# Edits to a nanobody against a HigB family toxin

The target was a bacterial HigB family toxin from a type II toxin-antitoxin system.

Target sequence: MHIISYKKIQEFCKKHAGASHSLQHWYRIVKHESFTTFADVKHLFPSADQVGNFVVFNIGGNKYRLIAFIRYPLKRLFIRHILTHDEYNREKWKEDLWFRSSNN

Starting nanobody, numbered sequentially: QVQLQESGGGLVQAGGSLRLSCAASGSDFSNWEMGWYRQAPGKQRELVAVIDGSSIRYADSVKGRFTISRDNAKNTVYLQMDSLRPEDTAVYYCNAFSPEVAPSEYWGQGTQVTVSS

Predicted complex (target, then binder):
Amino acid sequence: MHIISYKKIQEFCKKHAGASHSLQHWYRIVKHESFTTFADVKHLFPSADQVGNFVVFNIGGNKYRLIAFIRYPLKRLFIRHILTHDEYNREKWKEDLWFRSSNN
Amino acid sequence: QVQLQESGGGLVQAGGSLRLSCAASGSDFSNWEMGWYRQAPGKQRELVAVIDGSSIRYADSVKGRFTISRDNAKNTVYLQMDSLRPEDTAVYYCNAFSPEVAPSEYWGQGTQVTVSS
Repeated sequence: MHIISYKKIQEFCKKHAGASHSLQHWYRIVKHESFTTFADVKHLFPSADQVGNFVVFNIGGNKYRLIAFIRYPLKRLFIRHILTHDEYNREKWKEDLWFRSSNN
Repeated sequence: QVQLQESGGGLVQAGGSLRLSCAASGSDFSNWEMGWYRQAPGKQRELVAVIDGSSIRYADSVKGRFTISRDNAKNTVYLQMDSLRPEDTAVYYCNAFSPEVAPSEYWGQGTQVTVSS
């Protein structure tokens, strides 16, 4: 997948150094994969969930969440949010306008 | 604001051709990812074709039979469907995506294509 962008990983790791290993591992795996559907994502990451237009990955066990928007046809993955467990549970990330399509 | 309107669907015999159009309004779509998806009864929506600049991708099931194109001056995307088969019967949806806007993804309402044997 073409991941957009590694900068969000770098910024999160400055605040949460303990996330670095798990996020680097996730990045290396996803960079070399070619997901065509969510089923392919779920096969490789069994704990991943589709939530609205977003795919939610568990990072470092239950410590962190990576929220992505995936464009399967051209194999692009947009990192929207990287959150702690507590930040994820507050659901402020659902205010991201990318969370839903315009005509639904 | 952004709206997508499909047209050109209908009933056609197997081996026939149709041309779908997606008229887009409310932005300049020159740099958008534009595409066609289809959904047959009881099936999930699937990719048919996508175009983004010089990048084009087709589903394996339509390669060599379908051609996606765009006219940026008209803000319109086309799907030329040749050598149609009964298995191509579906509702066809236009899709538009840009990472520079929010909401970033838009769908049309769909147009029915029915291919009789």

All structures and effects on binding were predicted computationally, and none was measured.

## R57D

The CDR2 mutant R57D was predicted to bind more weakly than the starting design, the initial baseline. Arg57 had rested against target Pro73 and hydrogen-bonded to its backbone, despite the nearby positive charge of target Lys75. With aspartate, the nanobody adopted a different pose in which Asp57 only grazed target His2 and Ile3. Arginine's contacts apparently outweighed any repulsion.

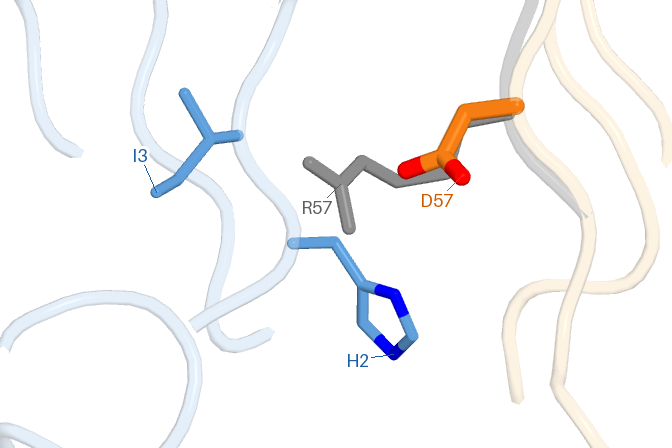
R57D near target His2 and Ile3, with the earlier binder laid onto the new pose (old side chain gray, new orange, target residues blue). Throughout, dashed lines are the polar contacts of just the one model drawn; a bond that most other predictions lack is treated as absent in the text.

## E33D

In CDR1, E33D was expected to hurt binding severely. Glu33 had formed salt bridges with target Arg71 and Arg76 and touched Leu74, whereas the mutant could not be placed reliably. Aspartate keeps the charge but is one methylene shorter, which suggested that reach mattered.

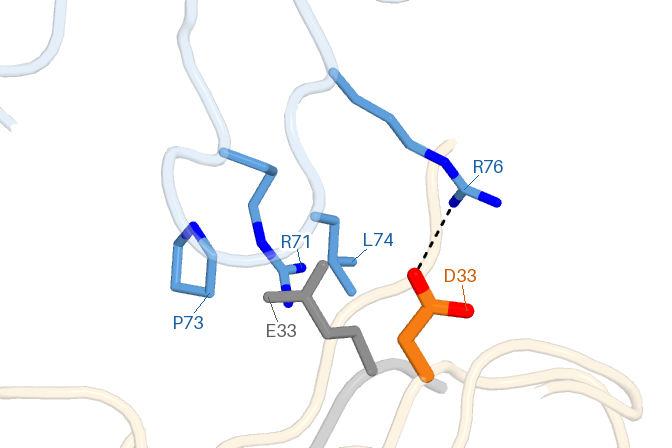
E33D with target Arg71, Pro73, Leu74 and Arg76.

## P103E

Much weaker binding was predicted for P103E in CDR3. Pro103 had lain against target Ser102, and no dependable pose emerged with glutamate. Losing the ring may have loosened the loop, although the added charge could also have contributed.

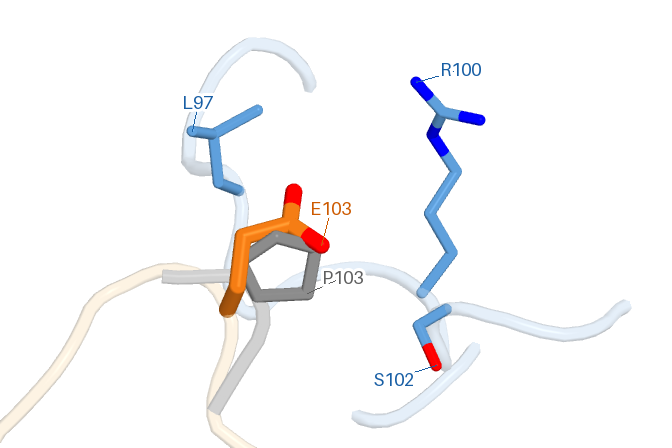
P103E laid onto the baseline pose, with target Leu97, Arg100 and Ser102.

## R57L and A102I

Together, R57L in CDR2 and A102I in CDR3 were expected to hurt greatly, and the pose became uncertain. Leucine could not supply arginine's hydrogen bond to the target Pro73 backbone, while isoleucine added bulk where alanine had met target Leu97. Either edit could have been responsible.

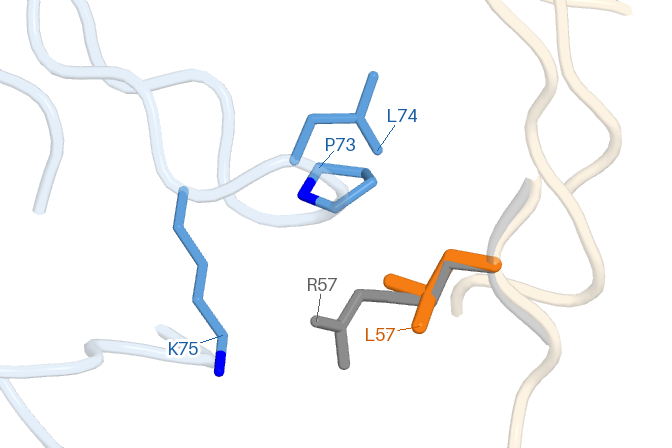
R57L laid onto the baseline pose, with target Pro73, Leu74 and Lys75.

## V50T and A102L

The mutant combining V50T in CDR2 with A102L was predicted to bind far more weakly and had no reliable pose. Threonine introduced a hydroxyl where Val50 had made nonpolar contact with target Pro73 and Leu74, and the larger Leu102 may have crowded target Leu97. These effects were not separated.

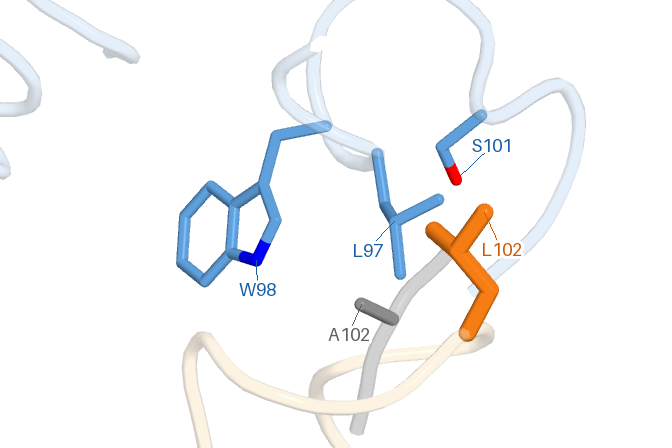
A102L with target Leu97, Trp98 and Ser101.

## F97H

F97H, in CDR3, was expected to hurt badly. Phe97 had nestled among target Phe69, Arg71, Phe78 and Trp98, but the mutant's placement was uncertain. Histidine's smaller, more polar ring probably suited this largely aromatic patch poorly.

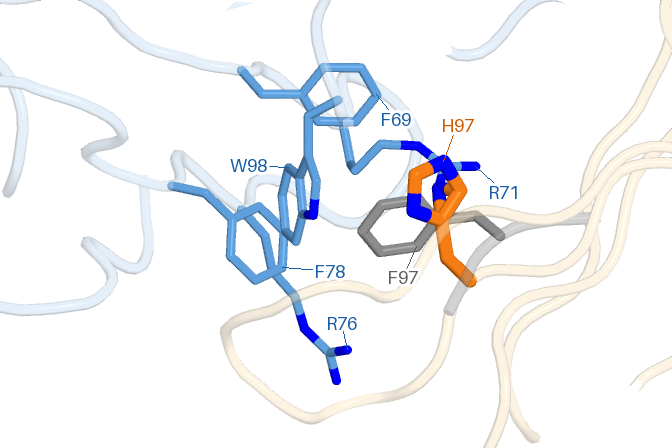
F97H with target Phe69, Arg71, Arg76, Phe78 and Trp98.

## F97I

The F97I mutant was also predicted to bind much more weakly, again without a trustworthy pose. Isoleucine is hydrophobic but branched, so the patch around target Phe69 and Arg71 seemed to require phenylalanine's flat shape as well as its nonpolar character.

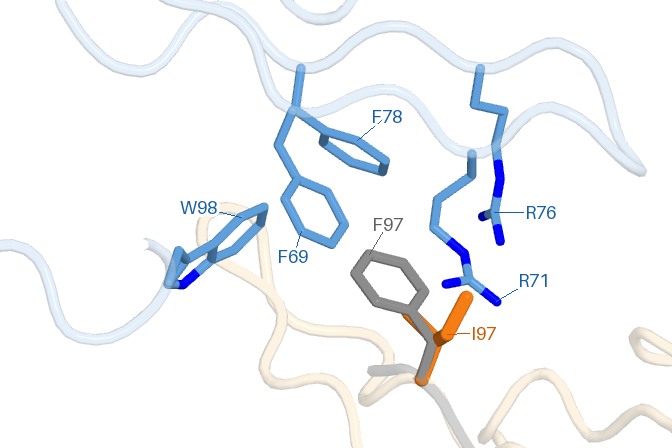
F97I laid onto the baseline pose, with target Phe69, Arg71, Phe78 and Trp98.

## N95R

At the start of CDR3, N95R was expected to hurt considerably. Asn95 had hydrogen-bonded to target Arg71, and the mutant yielded no convincing complex. A long, positive side chain would plausibly both crowd and repel that arginine.

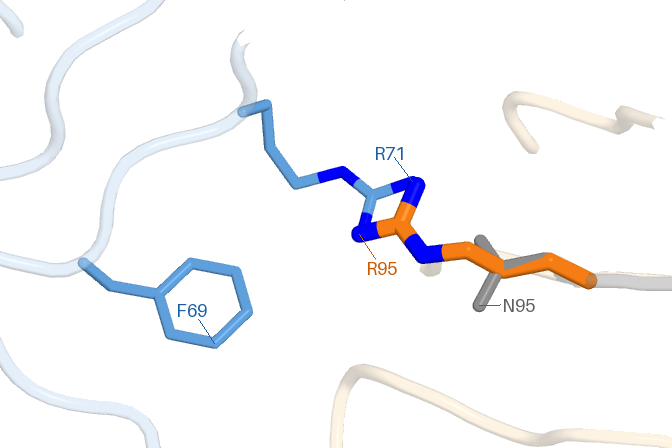
N95R laid onto the baseline pose, with target Phe69 and Arg71.

## E100R

The CDR3 mutant E100R was predicted to bind more tightly and became the baseline. Glu100 had made no consistent contact, whereas Arg100 formed a backbone hydrogen bond with target Trp98. Binder Asp52 also shifted its packing from target Leu74 to Arg76. Because a backbone bond requires no particular side chain, the benefit may have come indirectly, through loop shape or charge.

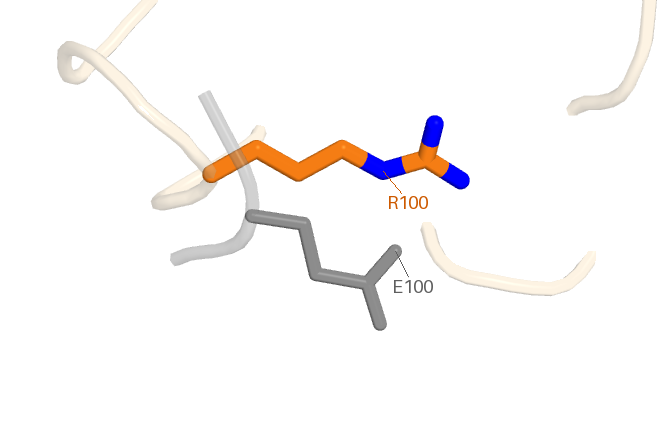
E100R, with no target residue close enough to draw.

## I51V

I51V in CDR2 left predicted binding essentially unchanged and was not retained. Both side chains only brushed target Leu74, so removing one carbon probably cost the interface little.

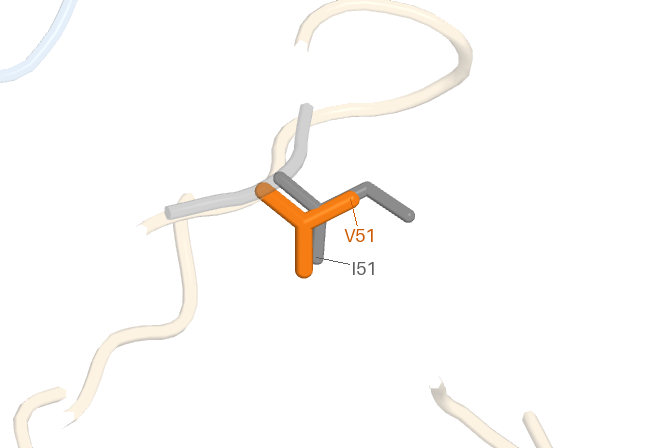
I51V, with no target residue close enough to draw.

## I51F and A102P

Pairing I51F with A102P was expected to hurt severely, and no reliable pose was found. Ile51 had hardly reached target Leu74, but a bulky ring could have disturbed CDR2. Proline could have bent CDR3 where Ala102 met target Leu97. This mutant alone could not distinguish the two.

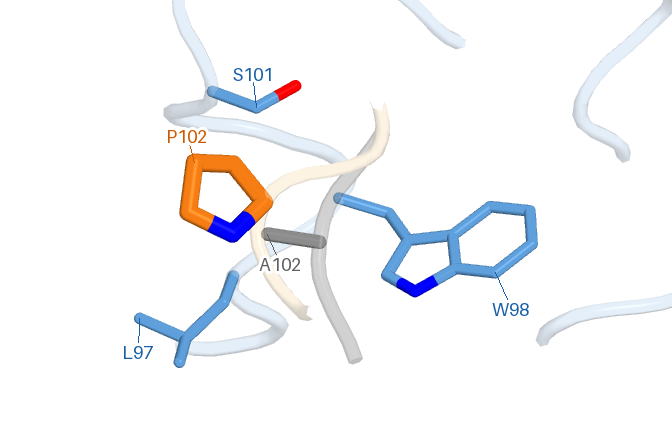
A102P with target Leu97, Trp98 and Ser101.

## S98I and V101P

With S98I and V101P in CDR3, the nanobody was predicted to bind more tightly, and both edits joined E100R in the baseline. Neither serine nor isoleucine at binder position 98 made a persistent contact. Pro101 kept valine's backbone hydrogen bond to target Trp98, and binder Pro99 lost contact with target Phe78. The contacts did not explain the gain, though proline may have stiffened the loop in a useful shape.

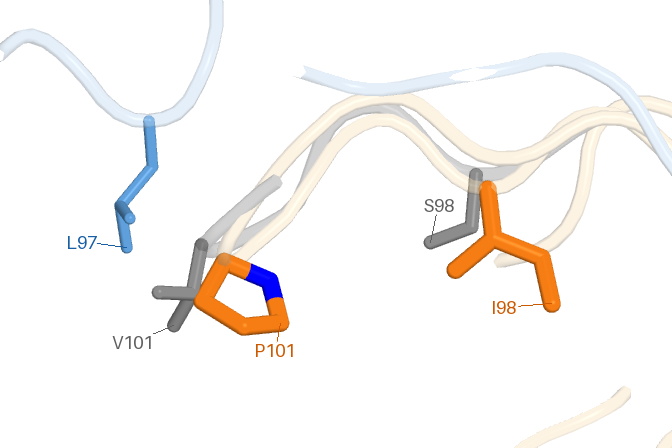
V101P and S98I with target Leu97.

## A102P

On its own, A102P was predicted to make binding far weaker. Pro102 lay against target Ser101 instead of Leu97, and neighboring binder Pro101 lost its backbone hydrogen bond to target Trp98. Constraining the backbone here appeared to draw the loop away from these helical target residues.

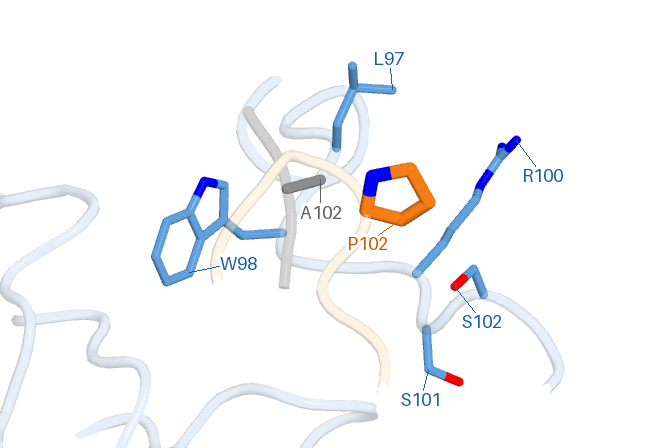
A102P with target Leu97, Trp98, Arg100, Ser101 and Ser102.

## D52E

The CDR2 edit D52E was expected neither to help nor to hurt, and the baseline stood. Glutamate kept the salt bridge to target Arg76 but no longer packed against it, while binder Ser55 gained a hydrogen bond to that arginine. Unlike position 33, this site seemed to accept either length of acid.

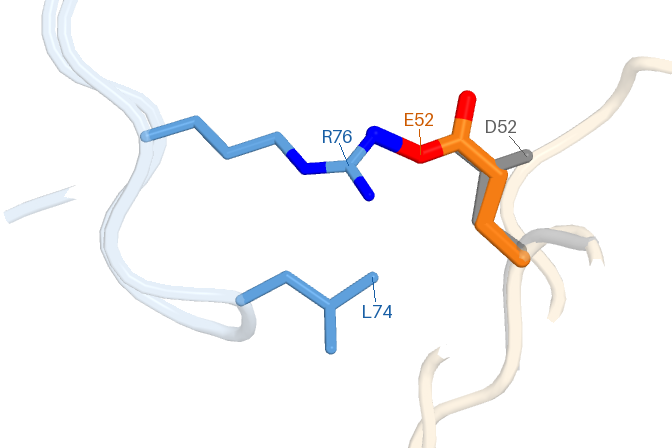
D52E with target Leu74 and Arg76.

## P101V

P101V, which restored valine while retaining Ile98, was expected to hurt. The backbone hydrogen bond to target Trp98 persisted and binder Arg100 gained one as well, but binder Pro103 lost contact with target Phe69. This reversal isolated a contribution from Pro101, consistent with a role in shaping the loop, and the proline was kept.

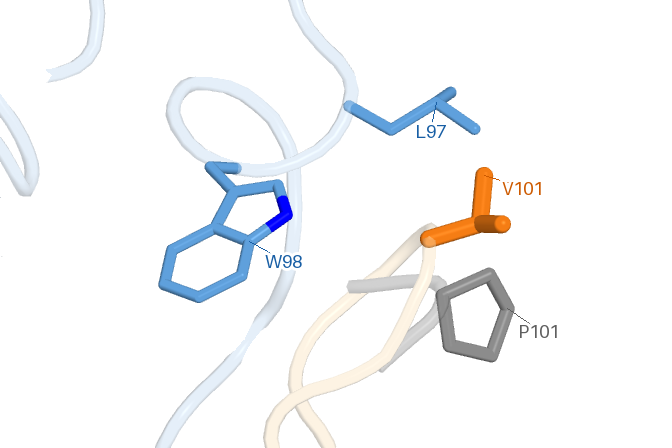
P101V with target Leu97 and Trp98.

## S55D and F97L

Far weaker binding was predicted for S55D in CDR2 combined with F97L, and the pose was unresolved. Aspartate put a charge where Ser55 had touched nonpolar target Leu74, and leucine removed the ring lying against target Phe69 and Arg71. The earlier Phe97 mutants made F97L a plausible cause, but S55D could not be excluded.

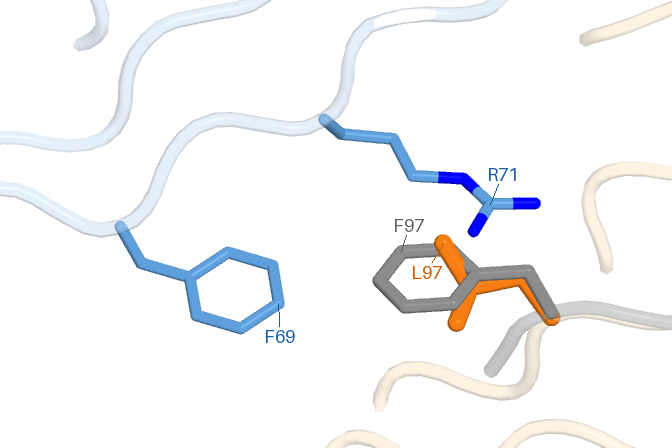
F97L laid onto the baseline pose, with target Phe69 and Arg71.

## F97Y and A102L

The mutant carrying F97Y and A102L was predicted to bind much more weakly. Yet Tyr97 still met target Phe69 and Arg71, Leu102 still met target Leu97, and binder Asp52 gained contact with target Leu74. The contacts therefore left the loss unexplained; the added hydroxyl, the larger residue at 102, or both may have fitted poorly.

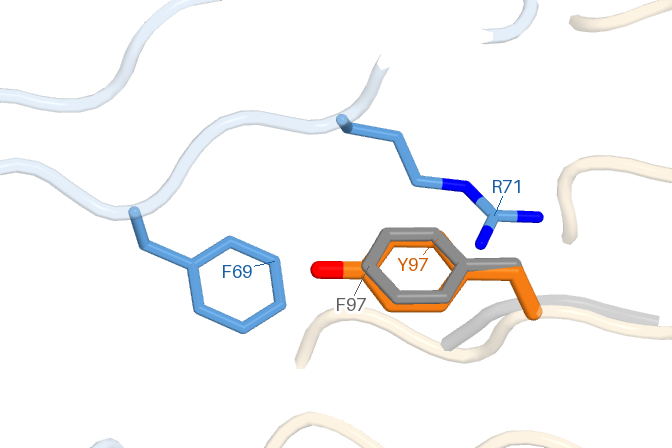
F97Y with target Phe69 and Arg71.

## E100R, S98I and V101P together

The best design carried E100R, S98I and V101P. It was predicted to bind far more tightly than the starting nanobody, with moderate confidence in the modelled interface.

Final sequence: QVQLQESGGGLVQAGGSLRLSCAASGSDFSNWEMGWYRQAPGKQRELVAVIDGSSIRYADSVKGRFTISRDNAKNTVYLQMDSLRPEDTAVYYCNAFIPRPAPSEYWGQGTQVTVSS

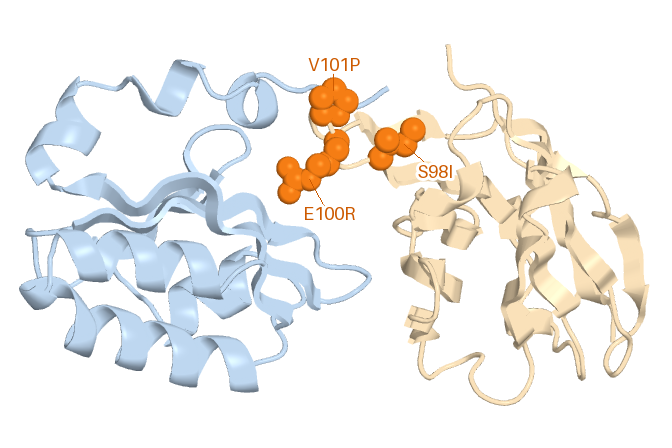
The final complex, with the target pale blue, the binder pale orange and side chains that differ from the start as orange spheres.

The predictions favored a binder that surrounded Arg71, on a target strand, with a long acid at position 33, a small neutral hydrogen-bonding residue at 95 and phenylalanine at 97, which also covered target Phe69. Either acid at binder position 52 paired with target Arg76. The target's Pro73–Leu74 loop was met by the binder's nonpolar Leu47 and Val50, along with Ser55 and a hydrogen bond from Arg57.

Against target Leu97 and Trp98, the predictions favored a proline-rich CDR3 with arginine at 100, proline at 101, alanine at 102 and proline at 103. The gains arose in this loop, possibly through its shape. The edits to avoid were shortening Glu33, reversing the charge of Arg57, placing arginine at 95, replacing Phe97, and introducing proline at 102 or glutamate at 103. Bulkier residues at 102 were also disfavored, although they were tested only alongside other edits.